# Interface changes in a nanobody modelled against a formylmethanofuran dehydrogenase subunit E domain protein

The starting design was a 118-residue nanobody set against a formylmethanofuran dehydrogenase subunit E domain-containing protein from unclassified Candidatus Omnitrophota.

Target sequence: MDKKELLKAGIRFHGHLGPYLVLGLLAGGIALKKLNCKKHFGVKVKVYGATEKPKSCLIDGLQLSTGATFGKGNILKVPAKKIKIAVSNTMNNKKLEVSLKAGLVERLSAAKTHRDSEELALDLYKSEPSVLFKLT

Starting nanobody: EVQLVESGGGLVQPGGSLRLSCTASGMTFSRNIMGWYRQAPGNQRELAATILSAGLPLYADSVKGRFTISRDKNTVYLQMNSLKPEDTAVYYCHLKLIYLNFEEEEYWGQGTQVTVSS

Structure prediction before any mutation:
């Protein structure tokens, strides 16, 4: 699924365009590529620190981009102070942690209108991952 | 036709400062992202700093705290402080126009040399 079609599917699934939806779409794609995971069944995801809105919208994005779903039991949410996404390749047990660049969450919370949030989301989706995420 | 005009490069001693500017012309009221990429000899072009349509600046780790990106409509500025020899590169202005339904167009400047040397 190309990047344009993934965004459309994300908006249709989630019901609107928002920054955390987009970050989930991006983070999952990067993690699968880095780990060479098979989408849907070759991946396990744990999402830390995203249990409340708007941060929990990250999970919708991650389900779409990784194919890990609550229904299949290969994505879990875990309470924590900060957002962290732990992705595992279930075929070879290689792992990757994806976190947001320092200060990004605070700057996202400064968006004051629904329209501002949609515009920011699109800008983020078009941004290079290297300025959004830290990979470990 | 879209054109990007860069200025502000040059030779500076370590610890010095330079201010780059880039003006986009030939385009109109599209949503856009502007920024600077840099390319040192033998390396791939890498993103140094970018500023989103909404004005949010984002930085590569290698320049965070030393470089400041800002914009005034179709002009983007990069204030480069505490320059190091490792910052020596050709700096390219980058413009990404964002259209409906995820469509985009990208444009690049000619590049301006920044040299940090004793």
């Amino acid at each position: 699924m190309d990047k344009k079609e993934l965004l459309k599917a994300g908006i249709r699934f989630h019901g609107h365009l928002g920054p955390y939806l987009v970050l989930g779409l991006l983070a999952g794609g990067i993690a699968l590529k880095k780990l060479n995971c098979k989408k849907h069944f070759g991946v396990k995801v744990k999402v830390y620190g995203a249990t409340e809105k708007p941060k929990s919208c990250l999970i919708d994005g991650l389900q779409l981009s990784t194919g890990a779903t609550f229904g299949k039991g290969n994505i879990l949410k875990v309470p924590a102070k900060k957002i962290k996404i732990a992705v595992s390749n279930t075929m070879n047990n290689k792992k990757l942690e994806v976190s947001l660049k320092a200060g990004l969450v605070e700057r996202l919370s400064a968006a004051k209108t629904h329209r501002d949030s949609e515009e920011l989301a699109l800008d983020l989706y078009k941004s290079e991952p290297s300025v959004l995420f830290k990979l470990t | 036709e879209v054109q990007l005009v860069e200025s502000g490069g040059g030779l500076v001693q370590p610890g010095g400062s330079l201010r780059l500017s880039c003006t986009a012309s030939g385009m109109t009221f599209s949503r856009n992202i502007m920024g600077w990429y840099r390319q040192a000899p033998g390396n791939q072009r890498e993103l140094a700093a970018t500023i989103l349509s909404a004005g949010l600046p984002l930085y590569a780790d290698s320049v965070k705290g030393r470089f400041t990106i800002s914009r005034d409509k179709n002009t983007v500025y990069l204030q480069m402080n505490s320059l190091k020899p490792e910052d020596t590169a050709v700096y390219y202005c980058h413009l990404k126009l964002i259209y409906l339904n995820f469509e985009e167009e990208e444009y690049w400047g000619q590049g301006t040399q920044v040299t940090v040397s004793s």

Residues are numbered sequentially along each chain, without an antibody numbering scheme. All structures and outcomes were computed, and none was measured in a laboratory.

The nanobody sat across the target helix bearing E119, D123 and K126. CDR1 and CDR2 converged on D123, while CDR3 surrounded K126 and reached target K4 and L7. Framework residues Y37, L47 and D61 met target E128, V131 and K101. Each step was compared with the reference, the best design up to that point.

## 1. L56G

L56G was expected to weaken binding greatly. In CDR2, L56 had rested against target R107, and with glycine the model could not place the nanobody reliably. Losing the side chain probably removed nonpolar contact and loosened the loop.

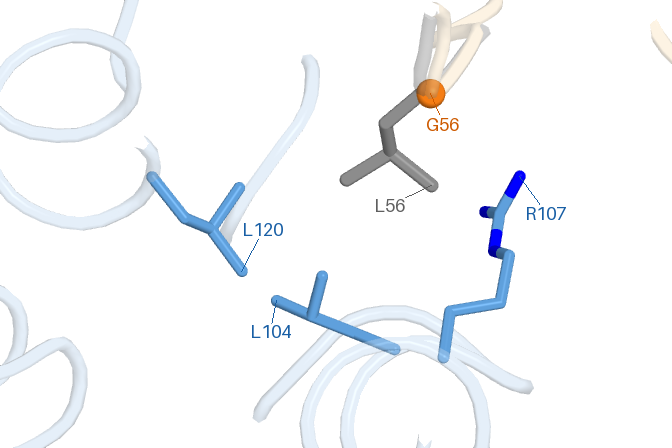
L56G overlaid on the earlier pose near target L104, R107 and L120, with the old side chain gray, the new one orange and target residues blue. Only one of the repeated predictions is pictured each time, with dashes for its possible hydrogen bonds; a bond that most other predictions lack is treated as absent in the text.

## 2. R31I

In the model, R31I left the nanobody far worse at binding. R31 in CDR1 had formed salt bridges with target E119 and D123 and a hydrogen bond to the E119 backbone. Isoleucine can supply neither interaction, which may explain why no dependable pose emerged.

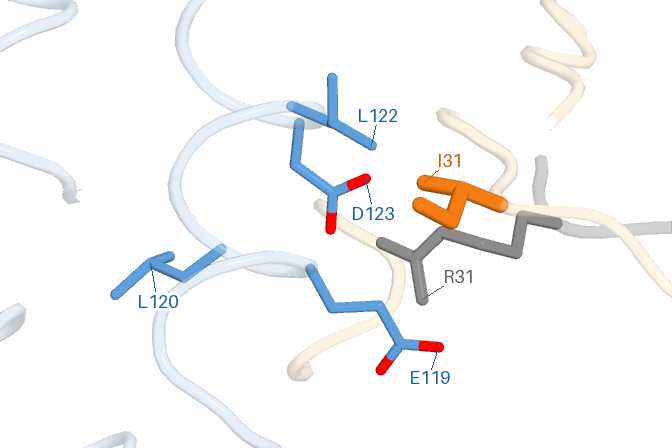
R31I beside target E119, L120, L122 and D123.

## 3. S53H+L58V

With S53H+L58V in place, predicted binding was much weaker than for the reference. In CDR2, the S53 backbone had hydrogen-bonded to target D123, and L58 had lain against target V131. The variant's placement was uncertain, and either the bulkier histidine or the shorter valine could have been responsible.

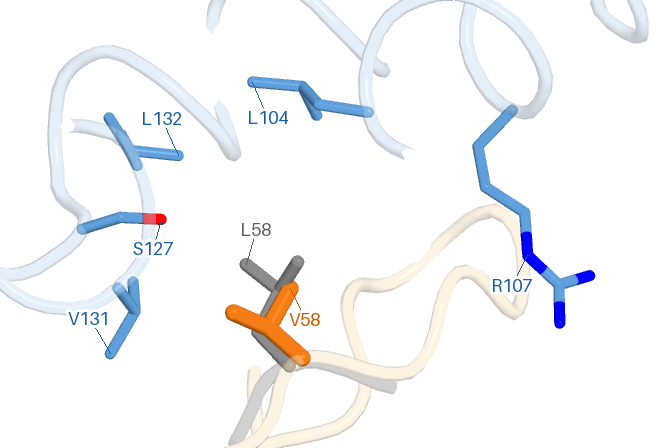
L58V among target L104, R107, S127, V131 and L132.

## 4. P57Y

Checked in silico, P57Y looked like a downgrade. Proline and tyrosine at this CDR2 position both only grazed target R107, and nanobody A54 gained contact with target L120. These contacts did not explain the loss, although proline may have helped shape the loop.

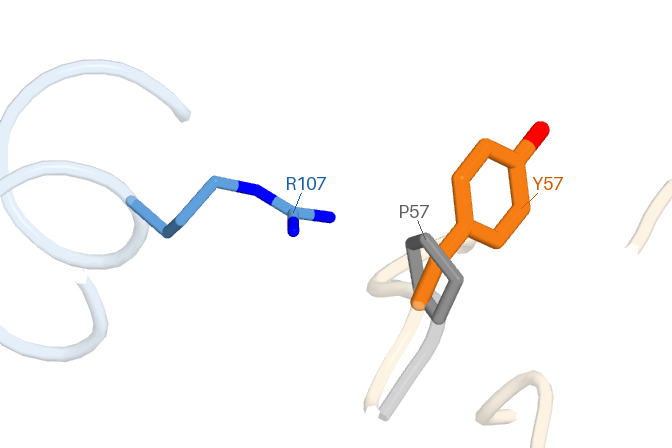
P57Y near target R107.

## 5. R31L

R31L loosened the predicted hold on the target. Leucine lay against target E119 and L122 but gave up arginine's salt bridges and hydrogen bond. Nanobody S53 gained a hydrogen bond to target D123, while Y37 lost its packing with target E128. Together with R31I, this suggested that the acidic patch needs a polar partner.

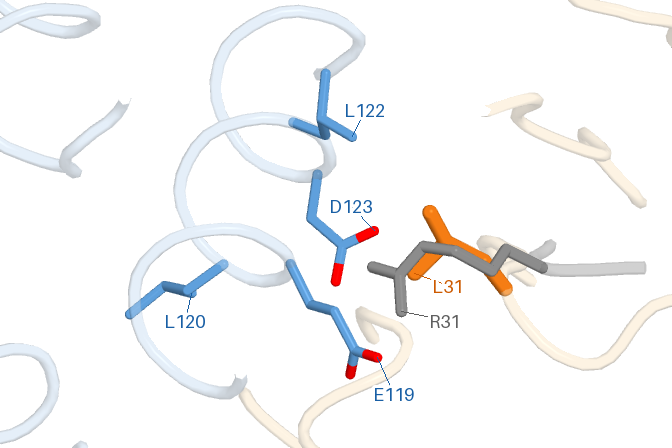
R31L beside target E119, L120, L122 and D123.

## 6. L56W+I98M

Relative to the reference, L56W+I98M made a poorer predicted binder. Tryptophan kept the contact with target R107 and spread onto L104, L108 and L120. In CDR3, methionine retained target K126 but lost I98's contact with L122. The broader CDR2 footprint brought no net gain, though neither change could be blamed alone.

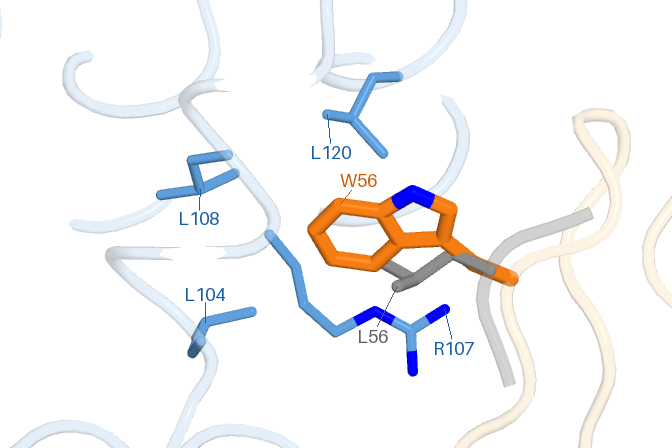
L56W against target L104, R107, L108 and L120.

## 7. L58M

L58M was expected to weaken binding. Methionine kept target V131 and reached L132, and nanobody T50 also came against V131. The added contacts did not account for the decline; possibly the more flexible chain suited this nonpolar patch less well than leucine.

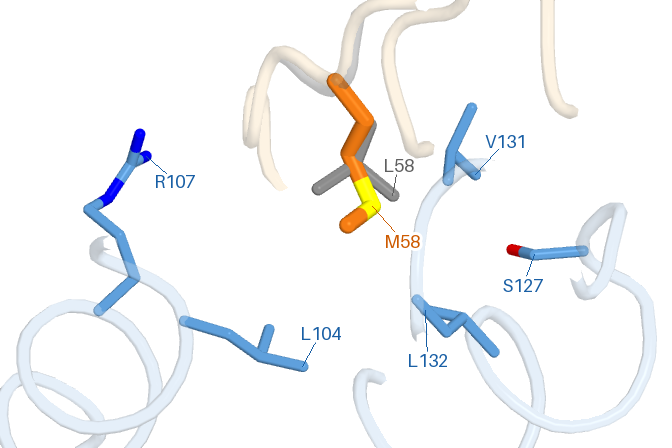
L58M among target L104, R107, S127, V131 and L132.

## 8. K96I

K96I appeared to leave the modelled nanobody worse at binding. K96 in CDR3 had donated a hydrogen bond to the backbone of target K126, whereas isoleucine only brushed that residue. The missing donor was the likely cause.

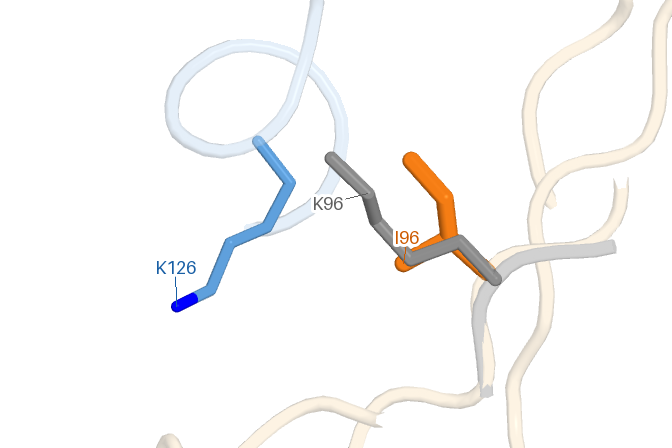
K96I beside target K126.

## 9. N101L

With N101L in place, computed binding was weaker than for the reference. This CDR3 position exchanged a marginal contact with target K4 for packing against L122. Neighboring F102 gained target K8 but lost its backbone hydrogen bond to K126, suggesting an unfavorable shift of the loop.

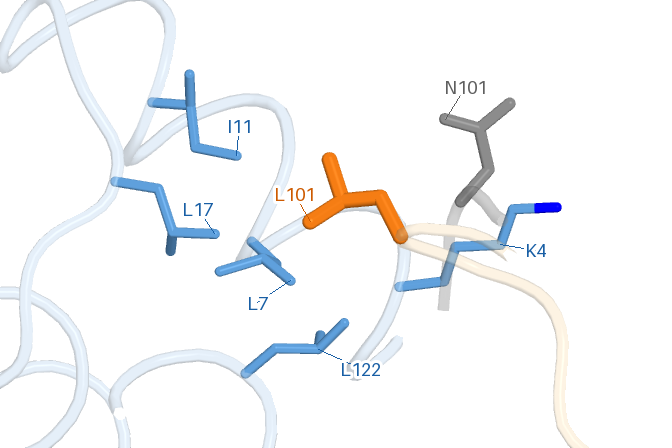
N101L near target K4, L7, I11, L17 and L122.

## 10. I33T+F102G

In silico, I33T+F102G looked like a large downgrade. I33 in CDR1 had leaned on target D123, while F102 had covered target K4 and L7 and bonded through its backbone to K126. The model settled on no reliable arrangement. Both changes removed nonpolar surface, and their effects could not be separated.

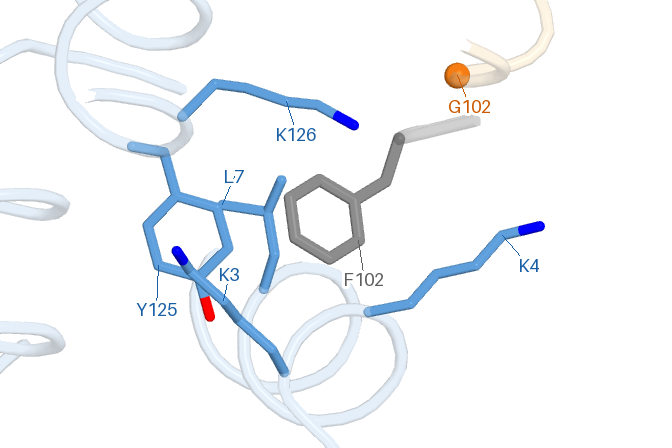
F102G near target K3, K4, L7, Y125 and K126.

## 11. R31H+E104D

R31H+E104D tightened the predicted hold and became the reference. Histidine gave up arginine's salt bridges but fitted against target E119, L122 and D123, hydrogen-bonding to D123. In CDR3, the shorter D104 kept the salt bridge to target K126 and added close packing there. The backbone hydrogen bond to K126 passed from nanobody F102 to Y99.

Neither change was tested alone. Unlike isoleucine and leucine, however, histidine preserved a polar link to the acidic patch, so arginine itself appeared dispensable.

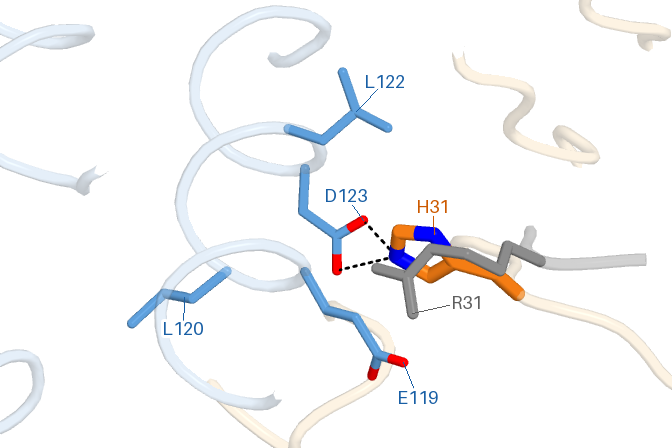
R31H beside target E119, L120, L122 and D123.

## 12. L100I

Relative to the new reference, L100I gave a roughly equivalent predicted binder and was not retained. L100 in CDR3 had rested on target L122, which isoleucine scarcely reached. That contact seemed to contribute little.

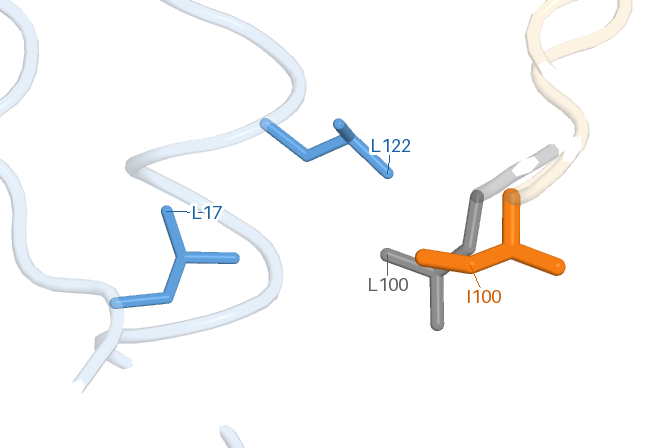
L100I near target L17 and L122.

## 13. A54N

A54N was expected to improve binding and was carried forward. Alanine in CDR2 had by now only skimmed target D123, and asparagine made similarly faint contact with L120 and D123. Elsewhere, nanobody F102 gained target K3. The local contacts offered no clear explanation for the improvement.

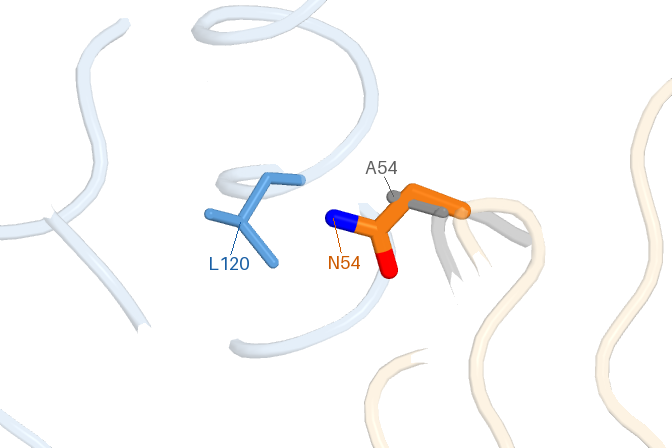
A54N near target L120.

## 14. L100E+F102Y

In the model, L100E+F102Y left the nanobody better at binding, and it became the reference. L100 had been only just in reach of target L122, and glutamate made no lasting contact. F102 had lain against target K3, K4, L7, Y125 and K126; tyrosine instead covered L7, K8, I11 and L122 and regained the backbone hydrogen bond to K126 that Y99 now lost.

Nanobody E103 gained packing and a salt bridge with target K4, while L52 lost target L124. Seating the ring on a more hydrophobic surface while pairing K4 with an acid plausibly helped, but the credit belonged to the pair.

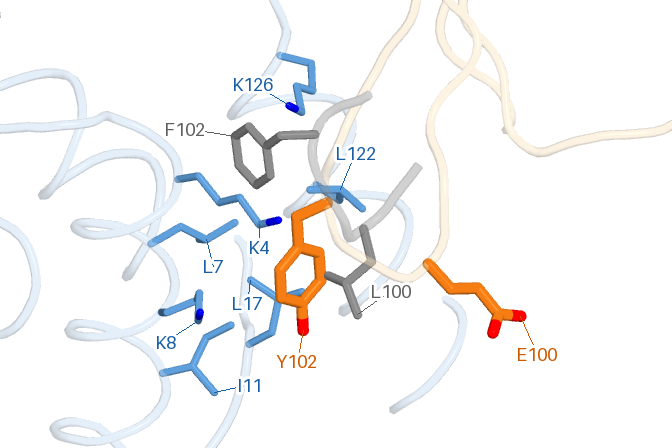
F102Y and L100E with target K4, L7, K8, I11, L17, L122 and K126.

## 15. L52V+L58I

With L52V+L58I in place, predicted binding was far weaker, and the reference stood. These CDR2 leucines had contacted target D123 and V131, respectively, and the variant could not be positioned with confidence. Both replacements branch close to the backbone and may have fitted poorly despite remaining nonpolar.

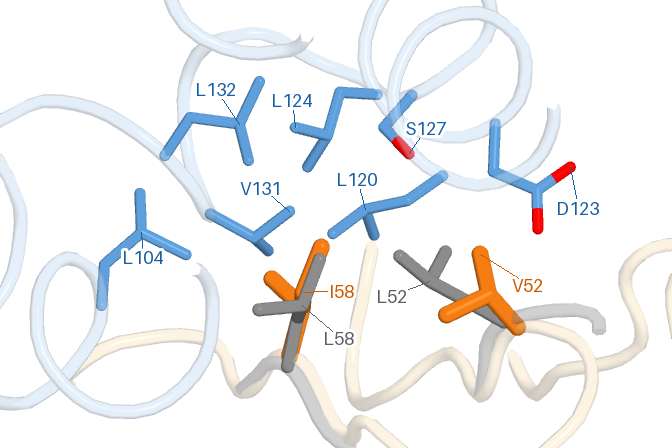
L52V and L58I overlaid on the earlier pose near target L104, L120, D123, L124, S127, V131 and L132.

## 16. L52Y+Y59L

Checked in silico, L52Y+Y59L looked like a severe downgrade. In CDR2, L52 had sat against target D123, while Y59 had only glanced target V131. No trustworthy pose resulted. Tyrosine may have crowded the helix, although an effect of Y59L could not be excluded.

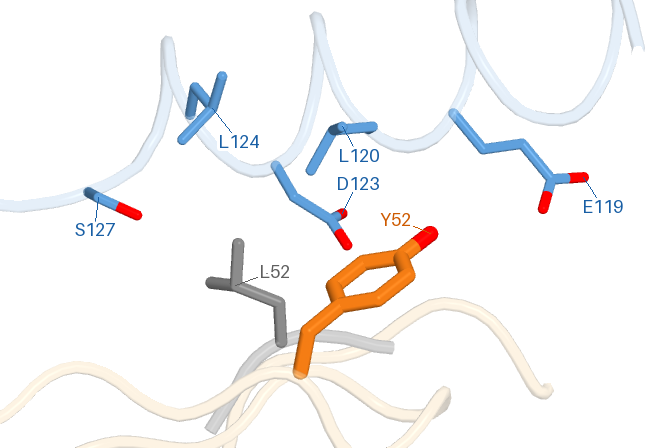
L52Y overlaid on the earlier pose near target E119, L120, D123, L124 and S127.

## Final design and target preferences

The best design came from step 14 and carried R31H+A54N+L100E+F102Y+E104D. It was predicted to bind far better than the start, with a confidently modelled interface.

Final nanobody: EVQLVESGGGLVQPGGSLRLSCTASGMTFSHNIMGWYRQAPGNQRELAATILSNGLPLYADSVKGRFTISRDKNTVYLQMNSLKPEDTAVYYCHLKLIYENYEDEEYWGQGTQVTVSS

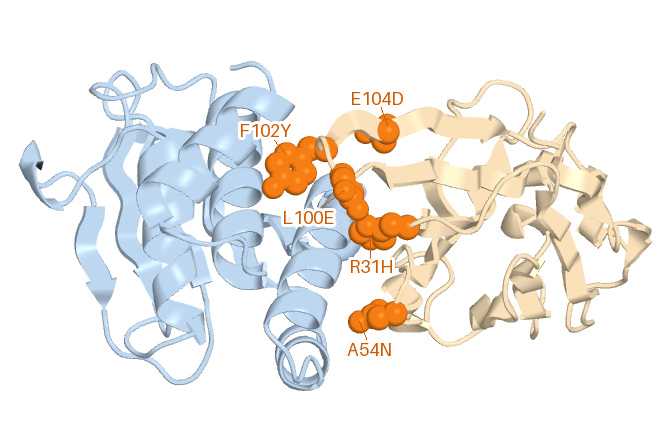
The final complex, with the target pale blue, the nanobody pale orange and side chains that differ from the start as orange spheres.

The predictions favored polar partners around target D123 and K126. Nanobody H31 and S53 hydrogen-bonded to D123, flanked by nonpolar I33 and L52. K126 took a backbone hydrogen bond from K96, a salt bridge from D104 and packing from I98. Nearby, the favored design placed aromatic Y102 on target L7, I11 and L122, and acidic E103 against target K4. Position 100 appeared tolerant, and the preference for N54 remained unexplained. The framework contacts of Y37, L47 and D61 persisted but were never varied.

The predictions argued against aliphatic residues at nanobody positions 31, 96 and 101, and against replacing P57 with tyrosine. They also favored keeping the CDR2 leucines at 52, 56 and 58, facing target D123, R107 and V131. Every variant that altered one fared worse, although most carried a second change, and wider contact alone did not ensure better predicted binding.